Nanobody design against a Bacteroidota protein annotated as a nuclear pore complex subunit

The target is a Bacteroidota protein annotated as a nuclear pore complex subunit, and the sequence used may be a single domain of it. The binding site spans a helical face and an adjoining loop near the C terminus.

Target sequence: MNNLIIEATEETPKIHLKKDTNEFVISERSLPENAVEFYTPVFEWIEEYQKNPNKETIFDFKLDYFNTASAKQITKLLLMLEGLQRLNKVKIRWFFKKGDLDMKSSGLRYDKLIDIEFEIIEY

Starting nanobody: QVQLVESGGGLVQAGGSLRLSCAASGYTISDYYMGWYRQAPGKERELVAGINVPIDVTYYADSVKGRFTISRDNAKNTVYLQMNSLKPEDTAVYYCAADRIGKGKETYWGQGTQVTVSS

In silico complex, binder last:
Amino acid sequence: MNNLIIEATEETPKIHLKKDTNEFVISERSLPENAVEFYTPVFEWIEEYQKNPNKETIFDFKLDYFNTASAKQITKLLLMLEGLQRLNKVKIRWFFKKGDLDMKSSGLRYDKLIDIEFEIIEY
Amino acid sequence: QVQLVESGGGLVQAGGSLRLSCAASGYTISDYYMGWYRQAPGKERELVAGINVPIDVTYYADSVKGRFTISRDNAKNTVYLQMNSLKPEDTAVYYCAADRIGKGKETYWGQGTQVTVSS
Repeated sequence: MNNLIIEATEETPKIHLKKDTNEFVISERSLPENAVEFYTPVFEWIEEYQKNPNKETIFDFKLDYFNTASAKQITKLLLMLEGLQRLNKVKIRWFFKKGDLDMKSSGLRYDKLIDIEFEIIEY
Repeated sequence: QVQLVESGGGLVQAGGSLRLSCAASGYTISDYYMGWYRQAPGKERELVAGINVPIDVTYYADSVKGRFTISRDNAKNTVYLQMNSLKPEDTAVYYCAADRIGKGKETYWGQGTQVTVSS
């Protein structure tokens, strides 16, 4: 299956989804004008990936910021990954910059809501 | 009070088909992860197929991909498992399960329905 590579803009995140190298990364800023439209290709890629997933999926969130509309889309993505972890090993790595207590709190909230192994990582 | 009632099990020859139903009461399936599990004698219960109903996403174990299809009817509060191209190794008690998405949530189980596939 092909990689999903979306490079960051000032208001949309970098998205690198690569099955063969086991790389699943969303980073930078998420403020898309239409969050549903922006994240739709991500959901479509994950749906196809789940038909033949890797034995272990480690998904990295290294976001500097995300708005409420993006939070809803991130929740949907995490719910998809929660379903996958019932069949395969799935782990979330949630990164926050030292001193960014808001981003740390966001990760802790997702960890509490979603039944996936979360690692909250300061950098 | 959450209840799950499976039906549709039975005896079928290899290559045949069965459709299992799981009627839910005491909750609305639209908020849940619904799954079909099976347990053969002397083996652990294993997930066969699942559907994350809120986001309409399905999952299948490798052993059943391309042969089994999970689906739902929210109006009837029911989940189905269409089982095609059945093999003797599919013989098991099939259980419907419901759990709320998130850590520490309780899983509810049906009573099970026997599926027997003869050669």

Residues are numbered sequentially along each chain, not by an antibody scheme. All structures and shifts in binding are computed, reflecting a model's assessment of each variant's interface rather than measurement.

At the start, the nanobody's CDR2 lies across target Leu79 and Met80, its Tyr33 and Asp99 meet target Arg86, and its Lys103 reaches target Asp111. Each variant is built on and compared with the template, the best design so far.

Y33I, in CDR1, is predicted to bind far more weakly. The template's tyrosine rests against target Arg86, whereas with isoleucine the model cannot place the nanobody reliably. A short, branched side chain probably cannot replace the broad face that an aromatic ring offers an arginine.

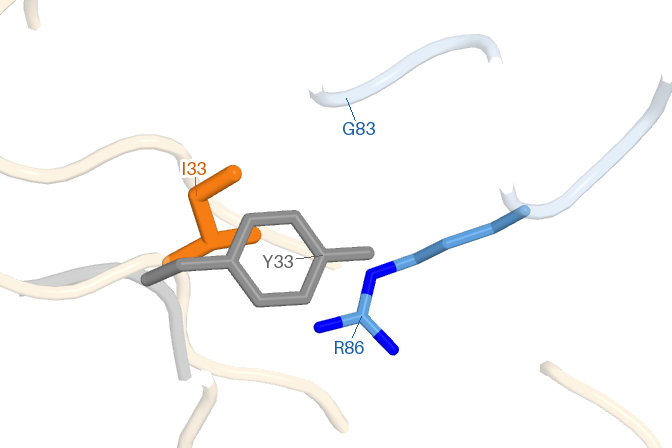
Y33I beside target Gly83 and Arg86, with the old side chain gray, the new one orange and target residues blue. Only one of the repeated predictions is pictured each time, with dashes for its possible hydrogen bonds; the text goes by what most predictions agree on, which may be fewer bonds.

K105R, in CDR3, is predicted to bind more tightly and joins the template. Neither the lysine nor the arginine holds a consistent contact with the target at this stage. The positive charge is retained, and the contacts do not explain the gain.

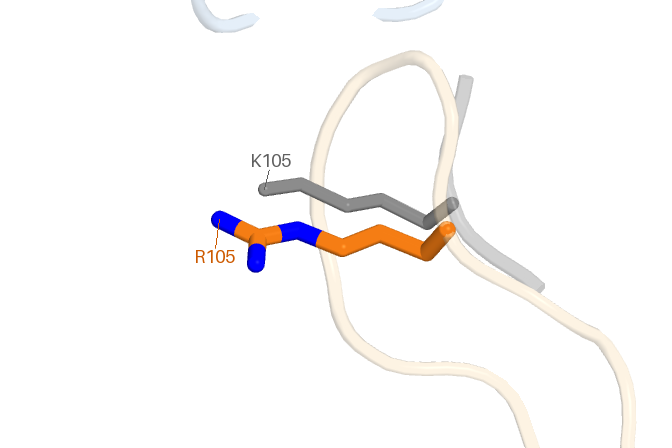
K105R, with no target residue near enough to be drawn.

With N52I, in CDR2, predicted affinity falls sharply. Binder Asn52 only grazes target Leu79 in this template, though it hydrogen bonds to that residue's backbone in the starting design. The variant has no dependable docking, perhaps because isoleucine brings branched bulk and no polar group to a spot facing backbone.

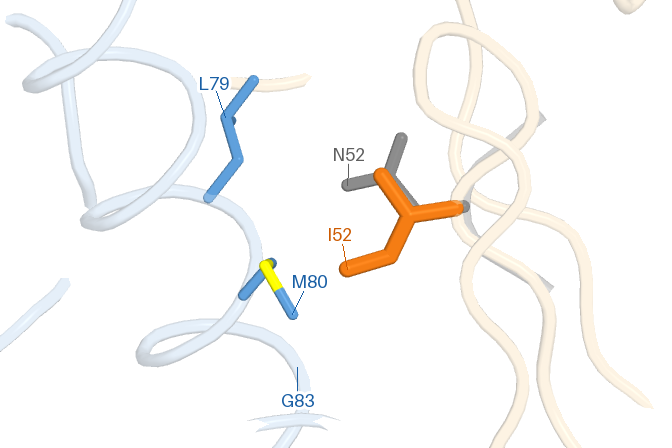
N52I with target Leu79, Met80 and Gly83.

K103R, in CDR3, is predicted to weaken binding greatly. The lysine forms a salt bridge with target Asp111, hydrogen bonds to its backbone and lies against target Ile114 and Asp115. Arginine keeps the charge yet leaves the complex uncertain, suggesting that this site fits a compact ammonium group better than a wide guanidinium.

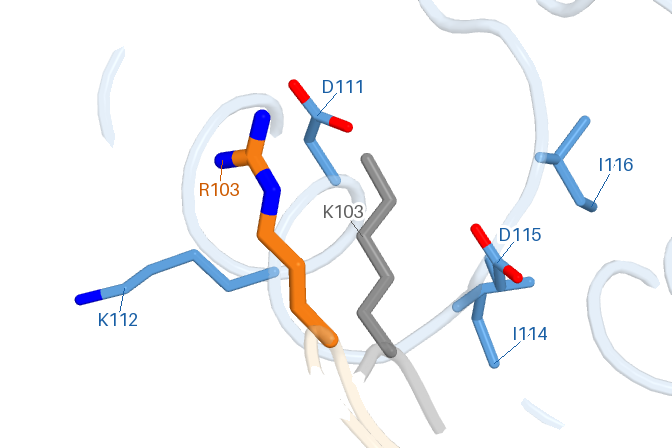
K103R among target Asp111, Lys112, Ile114, Asp115 and Ile116.

Y33D brings a large fall in predicted affinity. Aspartate could in principle pair with target Arg86, which the tyrosine leans on, but no convincing complex emerges. An opposite charge on so short a side chain seems a poor substitute for the ring.

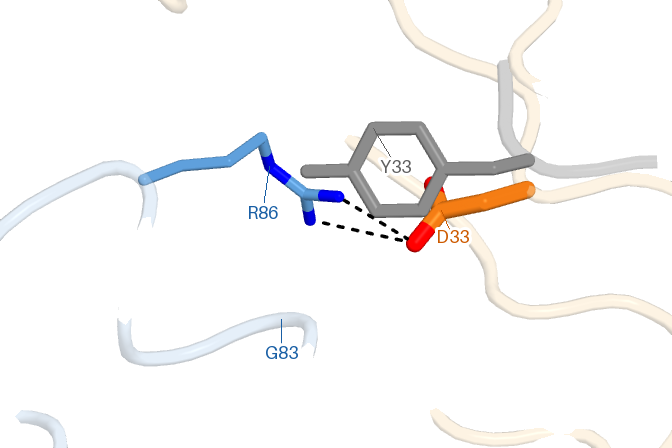
Y33D near target Gly83 and Arg86.

V57S and K103E together are predicted to bind much more weakly. Binder Val57 lightly brushes target Glu47, Gln50 and Met80, while binder Lys103 pairs with target Asp111; the variant has no settled placement. Repulsion between the new glutamate and that aspartate is a plausible cause, although the two changes are not separated.

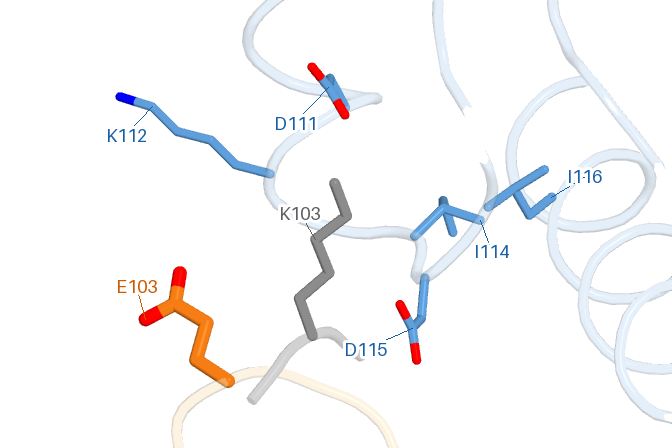
K103E laid onto the template's pose, near target Asp111, Lys112 and Asp115.

Combining N52R with G102S lowers predicted affinity steeply. In the template, Asn52 skims target Leu79, and Gly102 skims target Glu82, Leu113 and Asp115. With both enlarged, the model finds no reliable arrangement. Crowding or lost backbone freedom could be responsible, and neither change can be singled out.

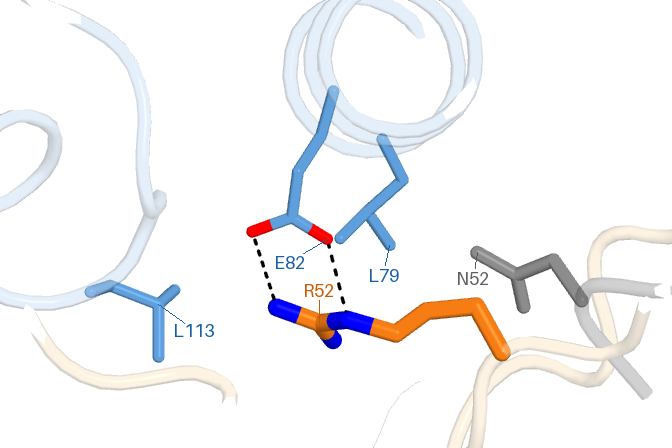
N52R with target Leu79, Glu82 and Leu113.

I55V, in CDR2, is predicted to strengthen binding and is carried forward alongside K105R. Valine touches target Leu79 and Met80 just as isoleucine does. Elsewhere, binder Asn52 regains its bond to the target Leu79 backbone, and binder Tyr33 and Val57 meet target Gly83 and Gln50, respectively. Binder Leu47 leaves target Arg86 and Leu87, and binder Tyr59 loses its bond to the target Met80 backbone. Removing one carbon may let the surrounding loops seat more comfortably.

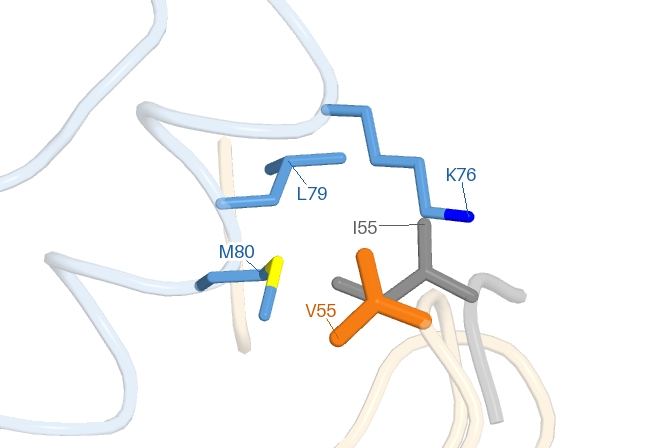
I55V beside target Lys76, Leu79 and Met80.

Y33W with G102F is predicted to bind far more weakly. Tryptophan stays against target Arg86 but lacks the tyrosine's contact with target Gly83. Phenylalanine reaches target Leu113, while the glycine's backbone hydrogen bond to target Glu82 disappears. The added bulk may disturb the fit, though this variant alone cannot show at which position.

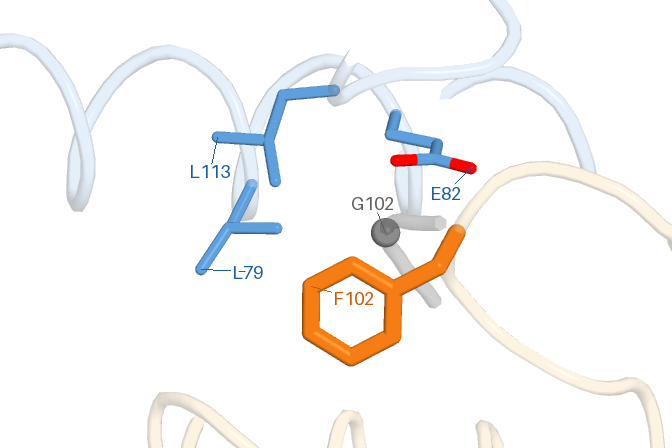
G102F with target Leu79, Glu82 and Leu113.

With Y33F alone, predicted affinity falls. The ring still meets target Gly83 and Arg86, but other contacts shift: binder Leu47 returns to target Arg86 and Leu87, while binder Tyr59 and Ile101 part from target Leu87 and Glu82, respectively. No hydrogen bond to the target is seen for the tyrosine's hydroxyl, so its contribution may be indirect.

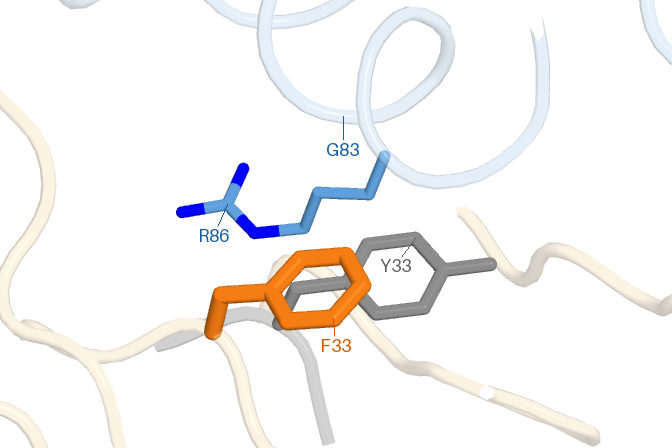
Y33F next to target Gly83 and Arg86.

I101L, in CDR3, is predicted to weaken binding. Leucine keeps the isoleucine's contact with target Glu82 and adds target Leu79. Binder Val55 also reaches target Lys76, but binder Tyr59 comes away from target Gln50. These exchanges offer no clear explanation, and they show that an added hydrophobic contact need not improve the whole interface.

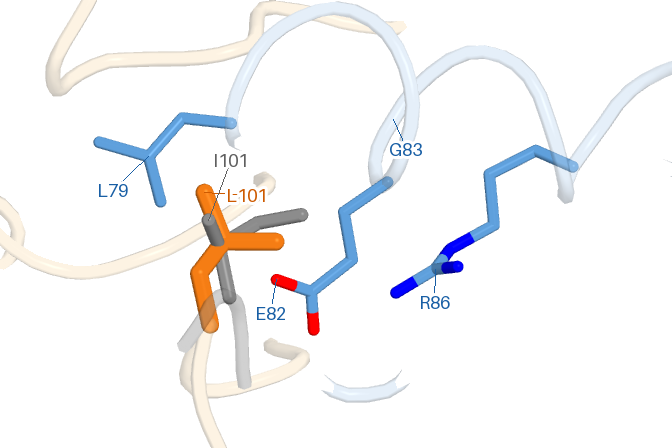
I101L among target Leu79, Glu82, Gly83 and Arg86.

Pairing Y33F with K103R makes predicted affinity fall sharply. Phenylalanine preserves the contacts with target Gly83 and Arg86. Binder Lys103 now has a backbone-to-backbone hydrogen bond with target Leu113, which dwindles to a glancing touch with arginine, and binder Thr58 loses its backbone bond to target Gln50. The drop exceeds that of Y33F alone, again pointing to a cost for arginine at position 103.

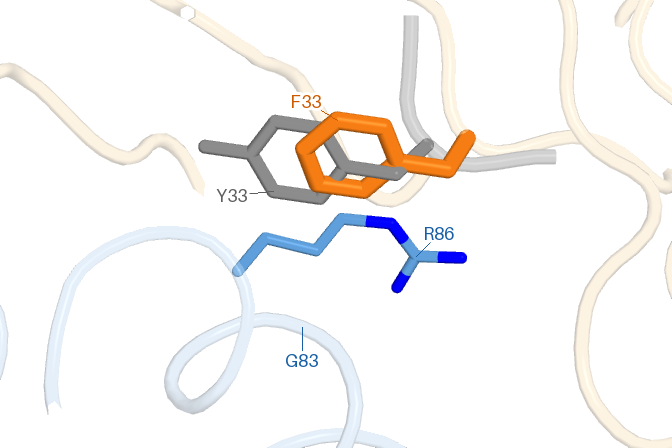
Y33F in the paired variant, with target Gly83 and Arg86.

Y33A is predicted to bind much more weakly. Alanine removes the ring that covers target Gly83 and Arg86, and the nanobody's position becomes uncertain. Together with the isoleucine and aspartate results, this suggests that the aromatic surface matters.

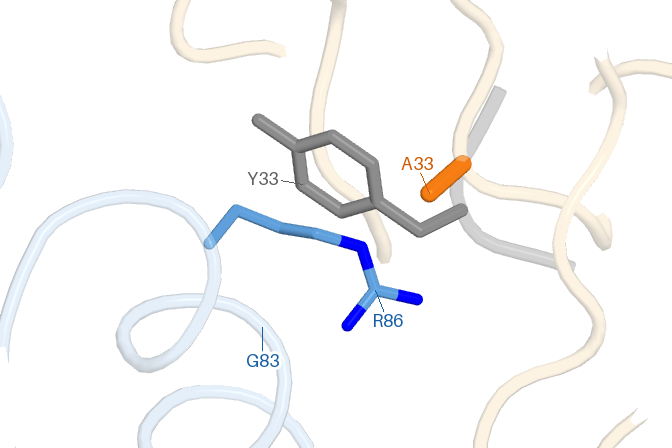
Y33A facing target Gly83 and Arg86.

Y33W on its own lowers predicted affinity. Like tyrosine, the indole touches target Gly83 and Arg86, but binder Val57 loses target Gln50, perhaps because the larger ring shifts the nanobody. The loss is smaller than with Y33W and G102F together, implying that G102F adds a penalty in that pair.

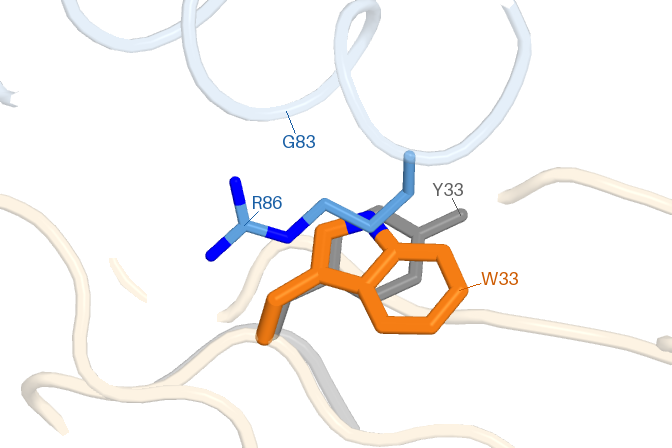
Y33W alongside target Gly83 and Arg86.

N52M is predicted to weaken binding severely. Methionine's side chain cannot donate the hydrogen bond that asparagine makes to the backbone of target Leu79, and the model no longer settles on a complex. A flexible hydrophobic residue fares as poorly as the branched one, so the small polar amide is probably what suits this position.

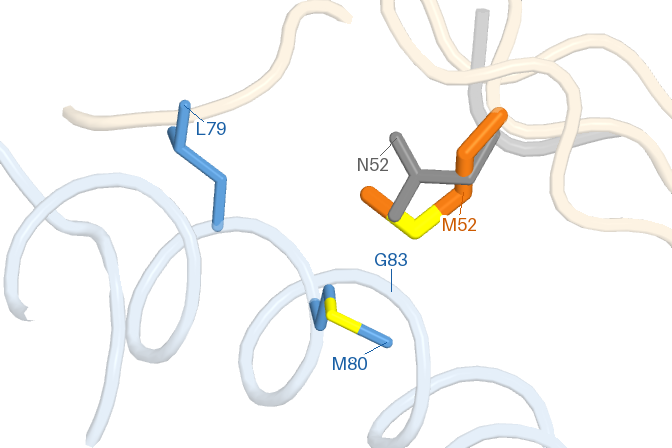
N52M laid onto the template's pose, with target Leu79, Met80 and Gly83.

For K103I, predicted affinity drops a long way. The template's lysine bonds through its backbone to target Leu113, and the variant cannot be docked with any certainty. Isoleucine has the same backbone groups, so the likely losses are reach and positive charge near target Asp111 and Asp115.

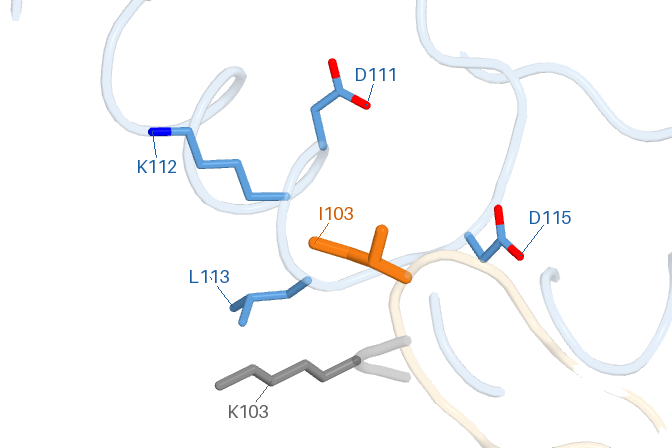
K103I laid onto the template's pose, with target Asp111, Lys112, Leu113 and Asp115.

R105Y is predicted to bind far more weakly. In the current template, Arg105 lies against target Asp115 and forms a salt bridge with it, despite the nearby positive charge of target Arg86. The tyrosine variant has no trustworthy placement, plausibly because a neutral ring cannot maintain that ion pair.

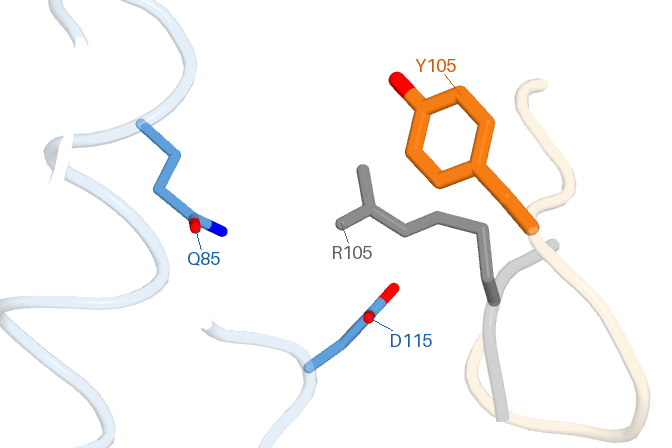
R105Y laid onto the template's pose, with target Gln85 and Asp115.

Y33F with P54L is predicted to bind more tightly, and both changes are kept. Binder Pro54 has no lasting target contact, whereas leucine rests on target Leu79. Binder Phe33 holds target Arg86 but no longer Gly83. Among other shifts, binder Tyr32 gains a hydrogen bond to target Glu82, binder Val55 reaches target Lys76, and binder Val57 leaves target Gln50. Since Y33F alone lowers predicted affinity on this template, P54L appears to drive the gain, perhaps by covering more hydrophobic surface or relaxing CDR2. It is untested with tyrosine at position 33.

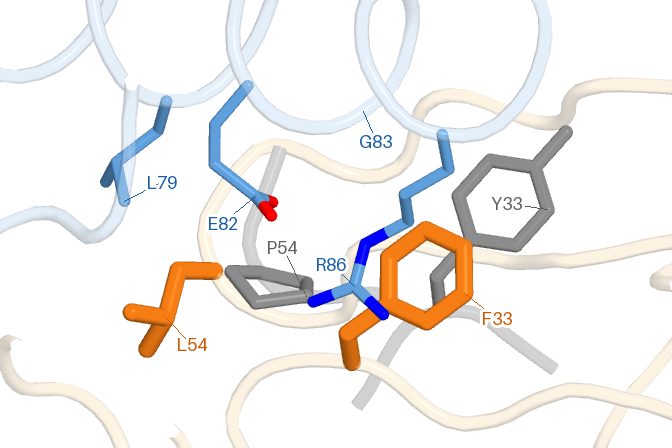
Y33F and P54L with target Leu79, Glu82, Gly83 and Arg86.

This last variant is the best overall. It carries Y33F, P54L, I55V and K105R, has a confidently modelled interface, and is predicted to bind far more tightly than the starting nanobody.

Final sequence: QVQLVESGGGLVQAGGSLRLSCAASGYTISDYFMGWYRQAPGKERELVAGINVLVDVTYYADSVKGRFTISRDNAKNTVYLQMNSLKPEDTAVYYCAADRIGKGRETYWGQGTQVTVSS

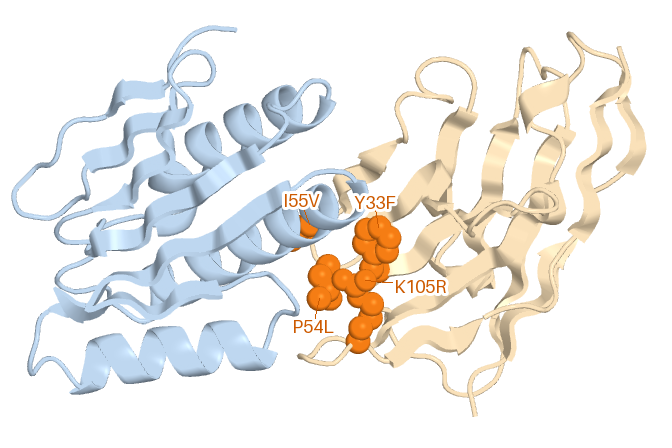
The final complex, with the target pale blue, the binder pale orange and side chains that differ from the start as orange spheres.

On the helical face, the predictions favor aliphatic cover for target Leu79 and Met80, supplied by binder Leu54, Val55 and Val57. Around that patch, binder Asn52, Tyr59 and Lys65 hydrogen bond to the target backbone, though only Asn52 is tested by substitution. Target Arg86 is best met by an aromatic ring at binder position 33, with binder Asp99 providing a salt bridge. Tyrosine leads in direct comparisons there, and phenylalanine serves alongside Leu54.

Toward the target's acidic Glu82, Asp111 and Asp115, the predictions favor a positive CDR3, specifically lysine at 103 and arginine at 105, with binder Ile101 and Gly102 retained. They argue against nonaromatic residues or tryptophan at 33, hydrophobic replacements at 52, leucine at 101, a bulky ring at 102, tyrosine at 105, and every replacement tried for Lys103, even arginine.